# Nanobody mutations against a bacterial peptidase M15A domain protein

The target is a bacterial peptidase M15A C-terminal domain-containing protein.

Target sequence: MDDWEYFTDEELYCPCCDGGEMKAAFMVRLVELRKALDFPFPISSGFRCKQHNANIGGVKNSYHLLGRAVDITLTHDQAYQVVAKAKEFGFFGVGVSQKGQNRFVHLDNRTQSAVTFFSY

Starting nanobody, numbered sequentially rather than by an antibody scheme: QVQLVESGGGLVQAGGSLRLSCAASGSISNFLYIGWYRQAPGKERELVAAIVSRSSWIYYADSVKGRFTISRDNAKNTVYLQMNSLKPEDTAVYYCAAEFYGTPDEYWGQGTQVTVSS

In silico complex, binder last:
């Protein structure tokens, strides 16, 4: 069935081609964060193919293209808790969108010495 | 600093077995996982098995489930990969790797060649 406890292939696949693959090293970190916080992480975006990424206005070198990023539908306290724990679990790309109706937290495991924290 | 040294690679006939060892030196007290990657010619490295430090689960890639077993000997600071029912598709350089809390950085051994002849 799913290789990843807590996450389905459907929510991790690119919606336009129903394909793609998440990097296992990224997913191990994400599963461990999910276990530590012990609440659901509904995934609104996992892997994106090039065409889909362009269509939704994603950046050209998005970590979603590499299977190294997720957007998690979270608001309020859960979003705060994920952001607060992100660095500990090695997520050094941390984005938030907490205005309006489409609230989420972006996590990626970019390799760098300091967290890039940003808003949409 | 952690140093990882692999051993146990070699040439084996399809259906055979090998046991890989990864001896770790230095501090591993804060590891998130220690595991085995492999890289076949022309392919990206893939994680095949990992032991996660804070939880009780062990990761296996689908391609090796039921054939490979990862284990750890804490007294020897060593992680093993028992590879059974080997297939030519398992031919690759096998790397021990560790990832730690607080950083996205990865630490790698130098690799050991496994060749499975048909």
């Amino acid at each position: 069935m799913d290789d990843w406890e807590y996450f389905t292939d459907e929510e991790l696949y690119c919606p336009c081609c129903d394909g793609g693959e998440m990097k296992a090293a990224f997913m191990v970190r994400l599963v461990e964060l999910r276990k530590a916080l012990d609440f659901p992480f509904p995934i609104s975006s996992g892997f994106r193919c090039k065409q889909h990424n362009a269509n939704i206005g994603g950046v050209k070198n998005s970590y979603h293209l590499l299977g190294r990023a997720v957007d998690i539908t979270l608001t309020h306290d859960q979003a705060y808790q994920v952001v607060a724990k992100a660095k500990e679990f090695g997520f050094f790309g941390v984005g938030v969108s907490q205005k309006g109706q489409n609230r989420f937290v972006h996590l990626d495991n970019r390799t760098q010495s300091a967290v890039t924290f940003f808003s949409y | 600093q952690v140093q990882l040294v692999e051993s146990g690679g070699g040439l084996v006939q399809a259906g055979g077995s090998l046991r890989l060892s990864c001896a770790a030196s230095g501090s591993i007290s804060n590891f998130l996982y220690i595991g085995w990657y492999r890289q076949a010619p022309g392919k990206e490295r893939e994680l095949v098995a990992a032991i996660v430090s804070r939880s009780s689960w062990i990761y296996y890639a689908d391609s090796v489930k039921g054939r490979f077993t990862i284990s750890r000997d804490n007294a020897k600071n060593t992680v093993y990969l028992q590879m059974n029912s080997l297939k030519p598709e398992d031919t690759a350089v096998y790397y021990c790797a560790a990832e730690f809390y607080g950083t996205p950085d990865e630490y790698w051994g130098q690799g050991t060649q496994v060749t499975v002849s048909s």

All structures and effects here come from comparing computed models, and none is measured.

## Y59N and G102A

Binder Y59 in CDR2 rests on target W4 and A24, while G102 in CDR3 makes a backbone-to-backbone hydrogen bond with target E88.

This candidate looks like a much worse binder than the parent sequence in the prediction. It has no reliable pose, so there are no new contacts to inspect. Asparagine probably covers that nonpolar patch poorly, though the alanine may contribute too.

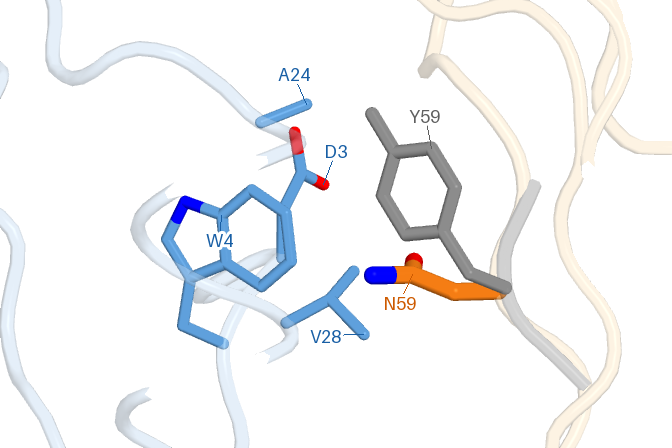
Y59N overlaid on the parent pose near target D3, W4, A24 and V28, with the old side chain gray, the new one orange and target residues blue. The close-ups each come from a single predicted structure, whose polar contacts are dashed; the discussion ignores those that don't recur across predictions.

## V52R and S55W

In CDR2, V52 lies against target E32, and S55 hydrogen-bonds to E32 and touches K35.

Predicted binding is far worse than the parent's, and the model cannot place the nanobody with confidence. Arginine might seem a natural partner for E32, but two large side chains probably crowd this stretch of target helix.

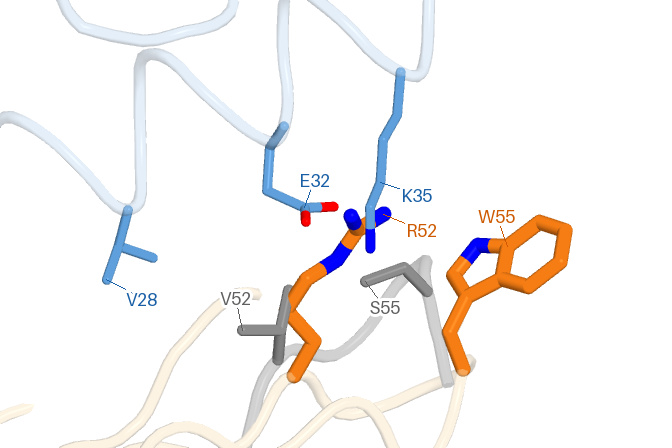
V52R and S55W overlaid on the parent pose beside target V28, E32 and K35.

## Y33F and S55N

Y33 in CDR1 contacts target V28, and S55 sits at target E32 and K35.

The pair is computed to be favorable and becomes the parent sequence. F33 reaches both A25 and V28. N55 keeps the hydrogen bond and K35 contact while also packing against E32, and binder V52 now meets V28. Dropping a hydroxyl plausibly suits the nonpolar A25/V28 surface, but either mutation could be responsible.

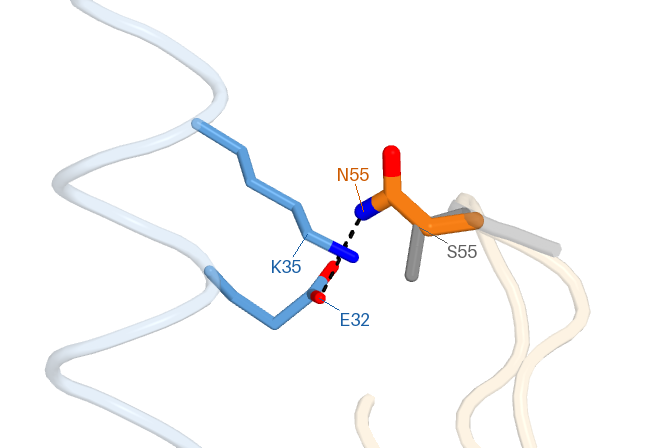
S55N with target E32 and K35.

## E99Y, T103Y and P104V

All three are in CDR3. E99 forms a salt bridge with target R29, T103 bonds to R29 through its backbone, and P104 lies on F92, R110 and T111.

The model points to a probable severe impairment, with no trustworthy pose, so the parent stays. Adding two bulky rings while removing proline's constraint may distort the loop that reaches R29.

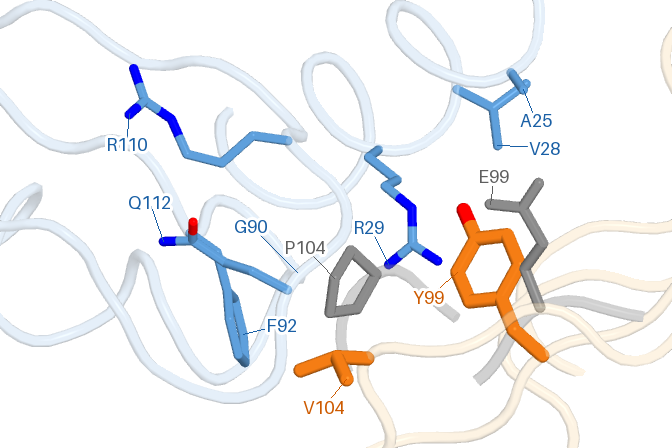
E99Y and P104V overlaid on the parent pose, with target residues including R29, F92 and R110.

## Y59E and F100Y

In the current parent, Y59 hydrogen-bonds to target D2 and contacts D2, W4 and A24. The backbone of F100, in CDR3, bonds to target R29.

The predicted effect on binding is strongly negative, and no dependable complex emerges. Glutamate would remove the ring and put a negative charge near D2, a likely problem, although F100Y cannot be cleared.

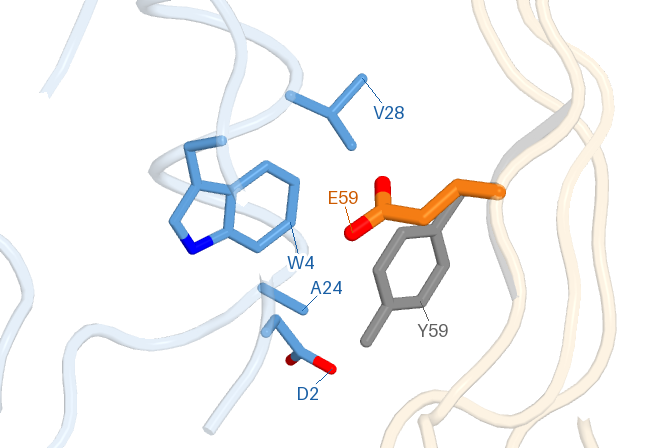
Y59E overlaid on the parent pose near target D2, W4, A24 and V28.

## W57Y, G102N and P104G

W57 in CDR2 covers target V28 and V31 and hydrogen-bonds to E32. In CDR3, G102 holds the E88 backbone and P104 meets F92, R110 and T111.

Modelled binding worsens sharply, and the pose shifts. Y57 still covers V28 and V31 but loses the hydrogen bond, while N102 and G104 only graze the target. Binder L32 and E99 no longer pack against R29. Replacing proline with flexible glycine may loosen CDR3, though that mutation is not isolated.

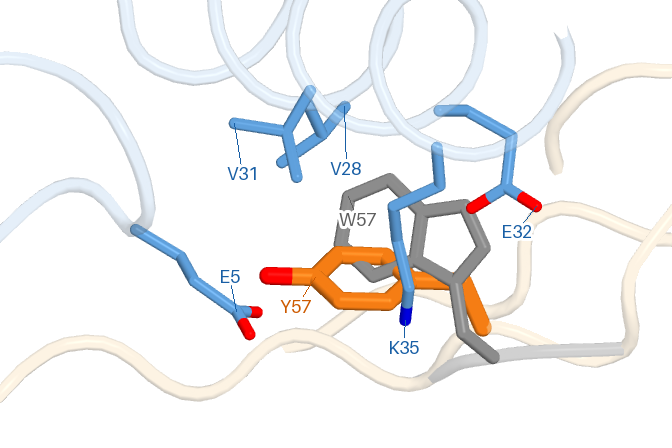
W57Y with target V28, V31, E32 and K35, the old binder overlaid on the new pose.

## E99Q and T103D

Both CDR3 residues engage target R29, E99 by a salt bridge and T103 through its backbone.

This candidate is predicted to be a far worse binder than the parent. Q99 still hydrogen-bonds to R29, but D103 hardly reaches it. Farther away, binder R54 loses its salt bridge to target E88, and N55 leaves E32. An acid near an arginine does not guarantee pairing, and the scattered losses suggest a wider disturbance.

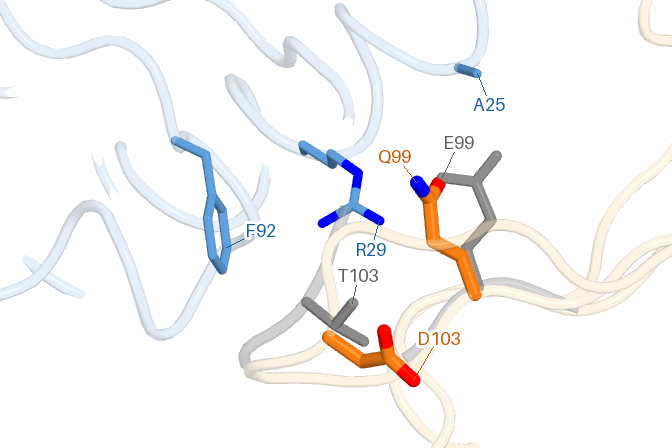
E99Q and T103D with target A25, R29 and F92.

## F33M and R54S

F33 sits on target A25 and V28, and R54 in CDR2 pairs with target E88.

Computed binding falls below the parent's. M33 keeps both contacts, but S54 finds no stable partner, and neighboring N55 loses E32 and K35. A weakened CDR2 edge is one plausible cause, and methionine may also fit less snugly than a ring.

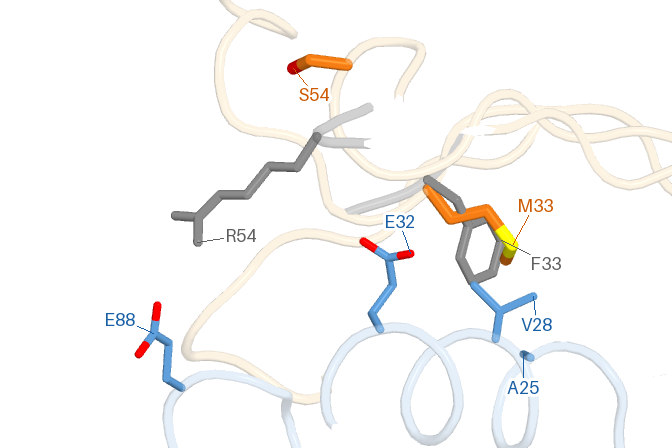
F33M and R54S with target A25, V28, E32 and E88.

## V52K and N55Y

V52 touches target V28 and E32, while N55 hydrogen-bonds to E32 and contacts K35.

The prediction is strongly unfavorable. K52 gains a salt bridge to E32 but also lies near the positive K35, and Y55 packs against A36 instead. Binder framework residues E44 and L47 lose target K23 and A24. As with V52R and S55W, the likely trouble is too much bulk, which one new charge pair does not repay.

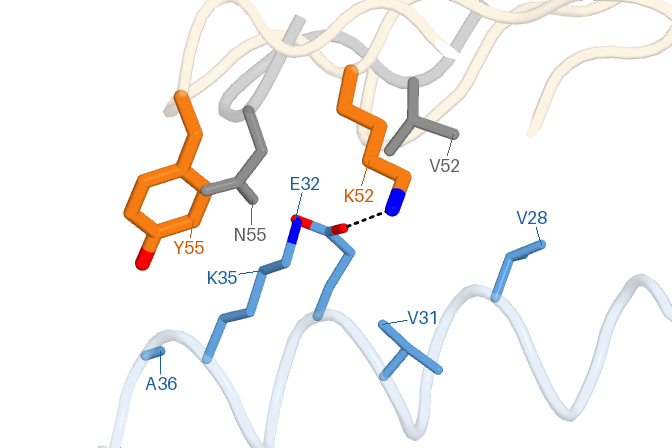
V52K and N55Y with target V28, E32, K35 and A36.

## G102Y and T103S

These CDR3 neighbors both bind through their backbones, G102 to target E88 and T103 to R29.

The model indicates a probable improvement, and both mutations are carried forward. The two backbone bonds survive and Y102 adds packing against E88, although N55 loses K35. The ring probably supplies extra contact surface without disrupting the loop, but serine's share is unknown.

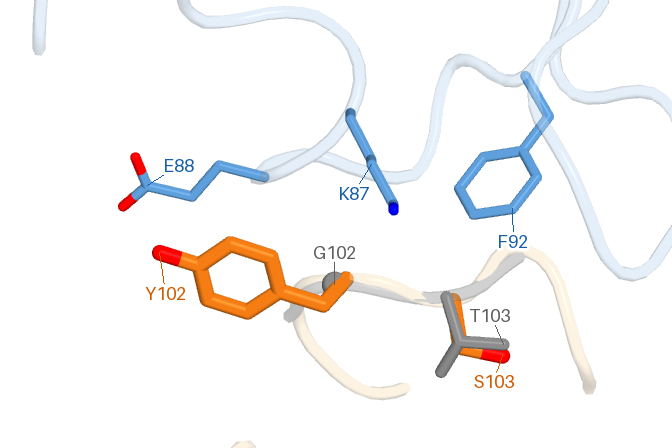
G102Y and T103S with target K87, E88 and F92.

## Y102D and S103F

Y102 now lies against target E88 and bonds to its backbone, while S103 holds R29.

The computed effect is heavily negative. The nanobody adopts a different pose, with D102 bonding to target T111 and S113, and F103 to T111. Aspartate may be repelled by E88, and phenylalanine may be too large for position 103. The new bonds evidently do not compensate.

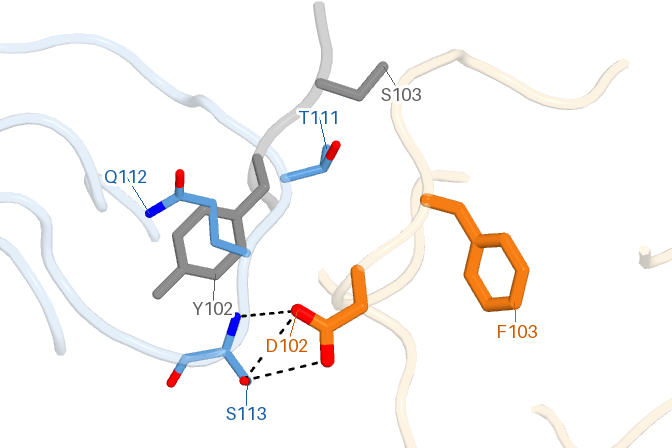
Y102D and S103F with target T111, Q112 and S113, the old binder overlaid on the new pose.

## V52A, N55T and E99G

V52 contacts target V28 and E32, N55 has no stable contact in this parent, and E99 pairs with R29.

Predicted binding improves, making this the new parent sequence. A52 still touches E32, and T55 restores the E32 hydrogen bond and K35 contact. Binder L32 gains E32, while W57 gains K35 and a hydrogen bond to E5. G99 only brushes R29, so that salt bridge is dispensable here. Smaller side chains may let the loops settle closer.

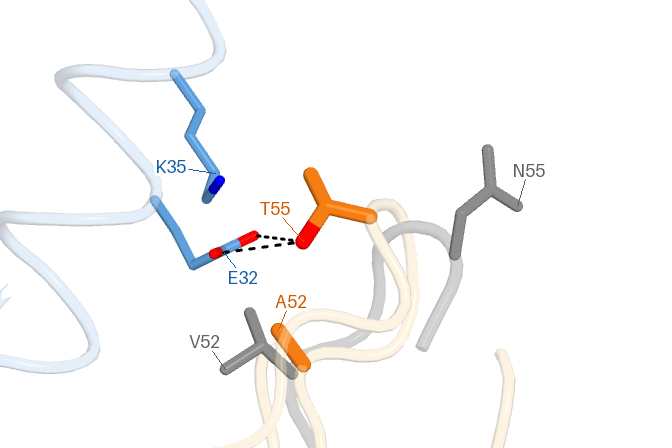
V52A and N55T with target E32 and K35, the old binder overlaid on the new pose.

## L32F, T55M and Y101H

L32 in CDR1 touches target R29, E32 and F89. T55 engages E32 and K35, and Y101 in CDR3 lies on E88 and F89.

This candidate models as a worse binder than the parent. F32 keeps the same partners, but M55 has no lasting contact, H101 only skims E88, and W57 loses its E5 bond. Methionine cannot replace threonine's hydroxyl, and histidine offers less nonpolar surface, so both are plausible causes.

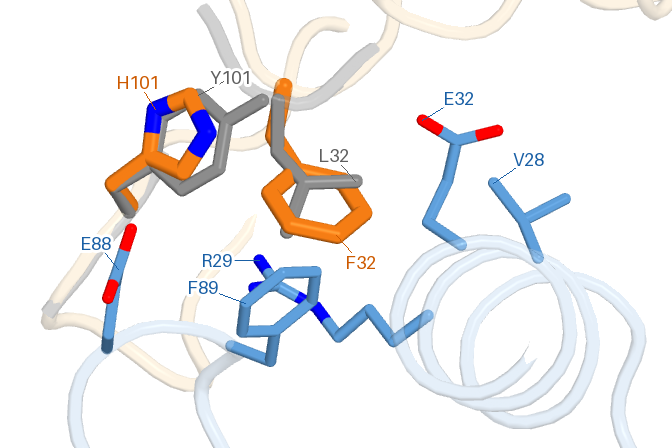
L32F and Y101H with target R29, E32, E88 and F89.

## N30S and G99A

N30 in CDR1 has no consistent target contact, and G99 only brushes target R29.

Expected binding is on par with the parent's, so neither mutation is kept. S30 and A99 engage the target as little as their predecessors, which probably explains the tolerance. F100 loses its backbone bond to R29 without a clear net cost.

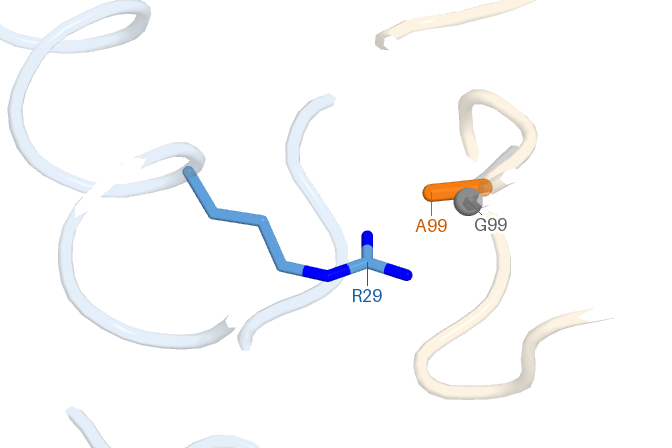
G99A beside target R29.

## R54K and Y101W

R54 forms a salt bridge with target E88, and Y101 covers E88 and F89.

No clear effect is predicted, and the parent stays. W101 covers the same residues, while K54 has no stable partner. A large aromatic seems sufficient at 101, and the R54 bridge may be expendable, unless the two mutations offset each other.

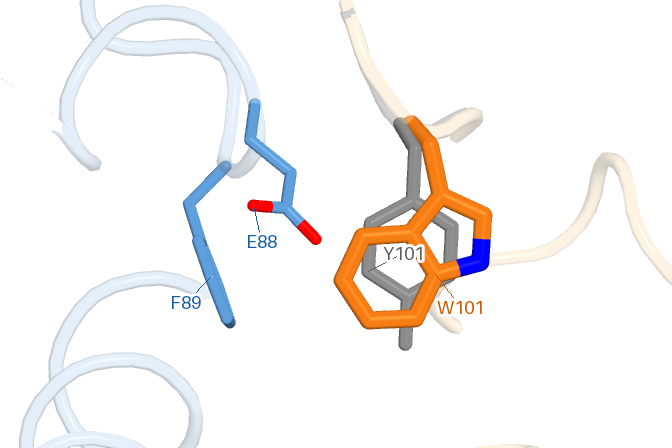
Y101W with target E88 and F89.

## Y59N, Y102P and P104G

Y59 now spans target D2, W4, A24 and V28. Y102 contacts K87 and E88 and bonds to the E88 backbone, while P104 meets F92, N109 and R110.

A probable major impairment is predicted, with no credible pose. Proline lacks a backbone NH and restricts loop geometry, which could break the E88 bond. Losing the Y59 and P104 rings offers further explanations.

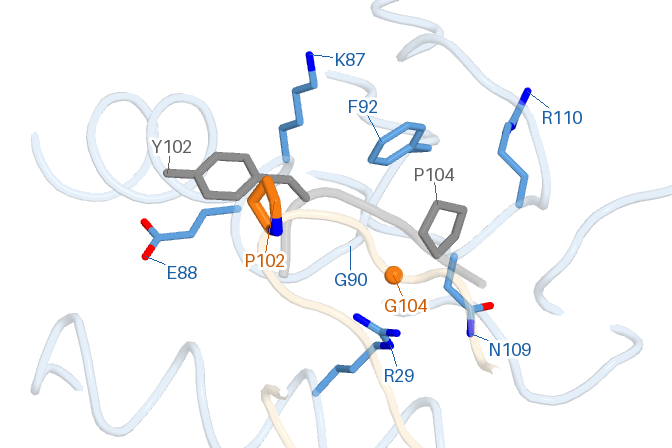
Y102P and P104G overlaid on the parent pose, with target residues including K87, E88, F92 and R110.

## G99D and P104R

G99 makes only marginal contact with target R29, and P104 sits on F92, N109 and R110.

The modelled effect is negative. D99 forms a salt bridge with R29, and R104 bonds to the backbone of R110, T111 and Q112, although binder D105 loses its backbone bond to R29. These mostly added contacts do not explain the decline. Losing proline's rigidity is one possibility.

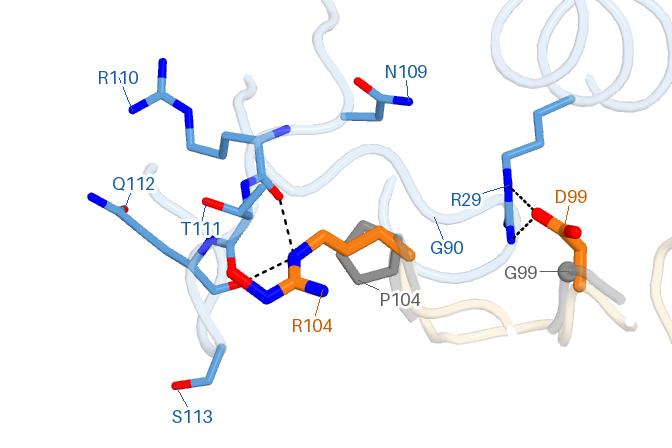
G99D and P104R with target residues including R29, R110, T111 and Q112.

## What this target wants from a binder

The best design is the V52A, N55T and E99G candidate. Relative to the start it carries Y33F, V52A, S55T, E99G, G102Y and T103S, and it has a confident modelled interface and much better predicted binding.

Final sequence: QVQLVESGGGLVQAGGSLRLSCAASGSISNFLFIGWYRQAPGKERELVAAIASRTSWIYYADSVKGRFTISRDNAKNTVYLQMNSLKPEDTAVYYCAAGFYYSPDEYWGQGTQVTVSS

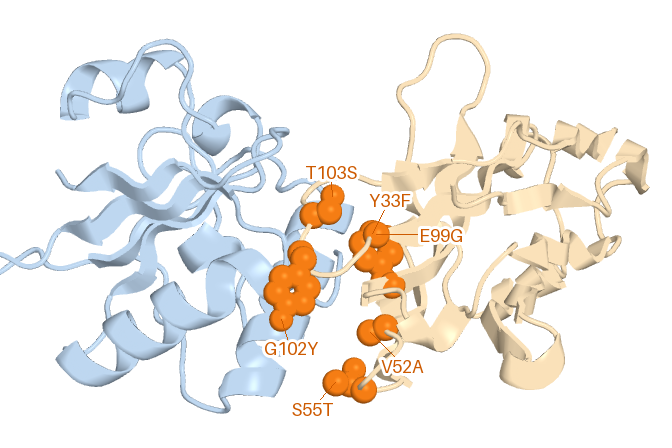
The final complex, with the target pale blue, the binder pale orange and side chains that differ from the start as orange spheres.

The predictions favor aromatic cover for the target's A24 to V31 helical face and nearby W4, supplied by binder F33, W57 and Y59. Framework L47 and E44 add contacts with target A24 and K23. Beside target E32 and K35, they favor a small residue at binder position 52 and a compact hydrogen-bonding one at 55.

In CDR3, they favor large aromatics at 101 and 102 against the target's K87 to F89 patch, serine or threonine at 103, and proline at 104 against F92. Glycine or alanine suffices at 99, since the best design hydrogen-bonds to target R29 through the loop's backbone.

They argue against bulk at 52, 55 or 103, acids at 59, 102 or 103, and replacing Y59 or P104. A new salt bridge is no assurance of better predicted binding. Because every candidate combines mutations, these preferences for single positions remain inferences.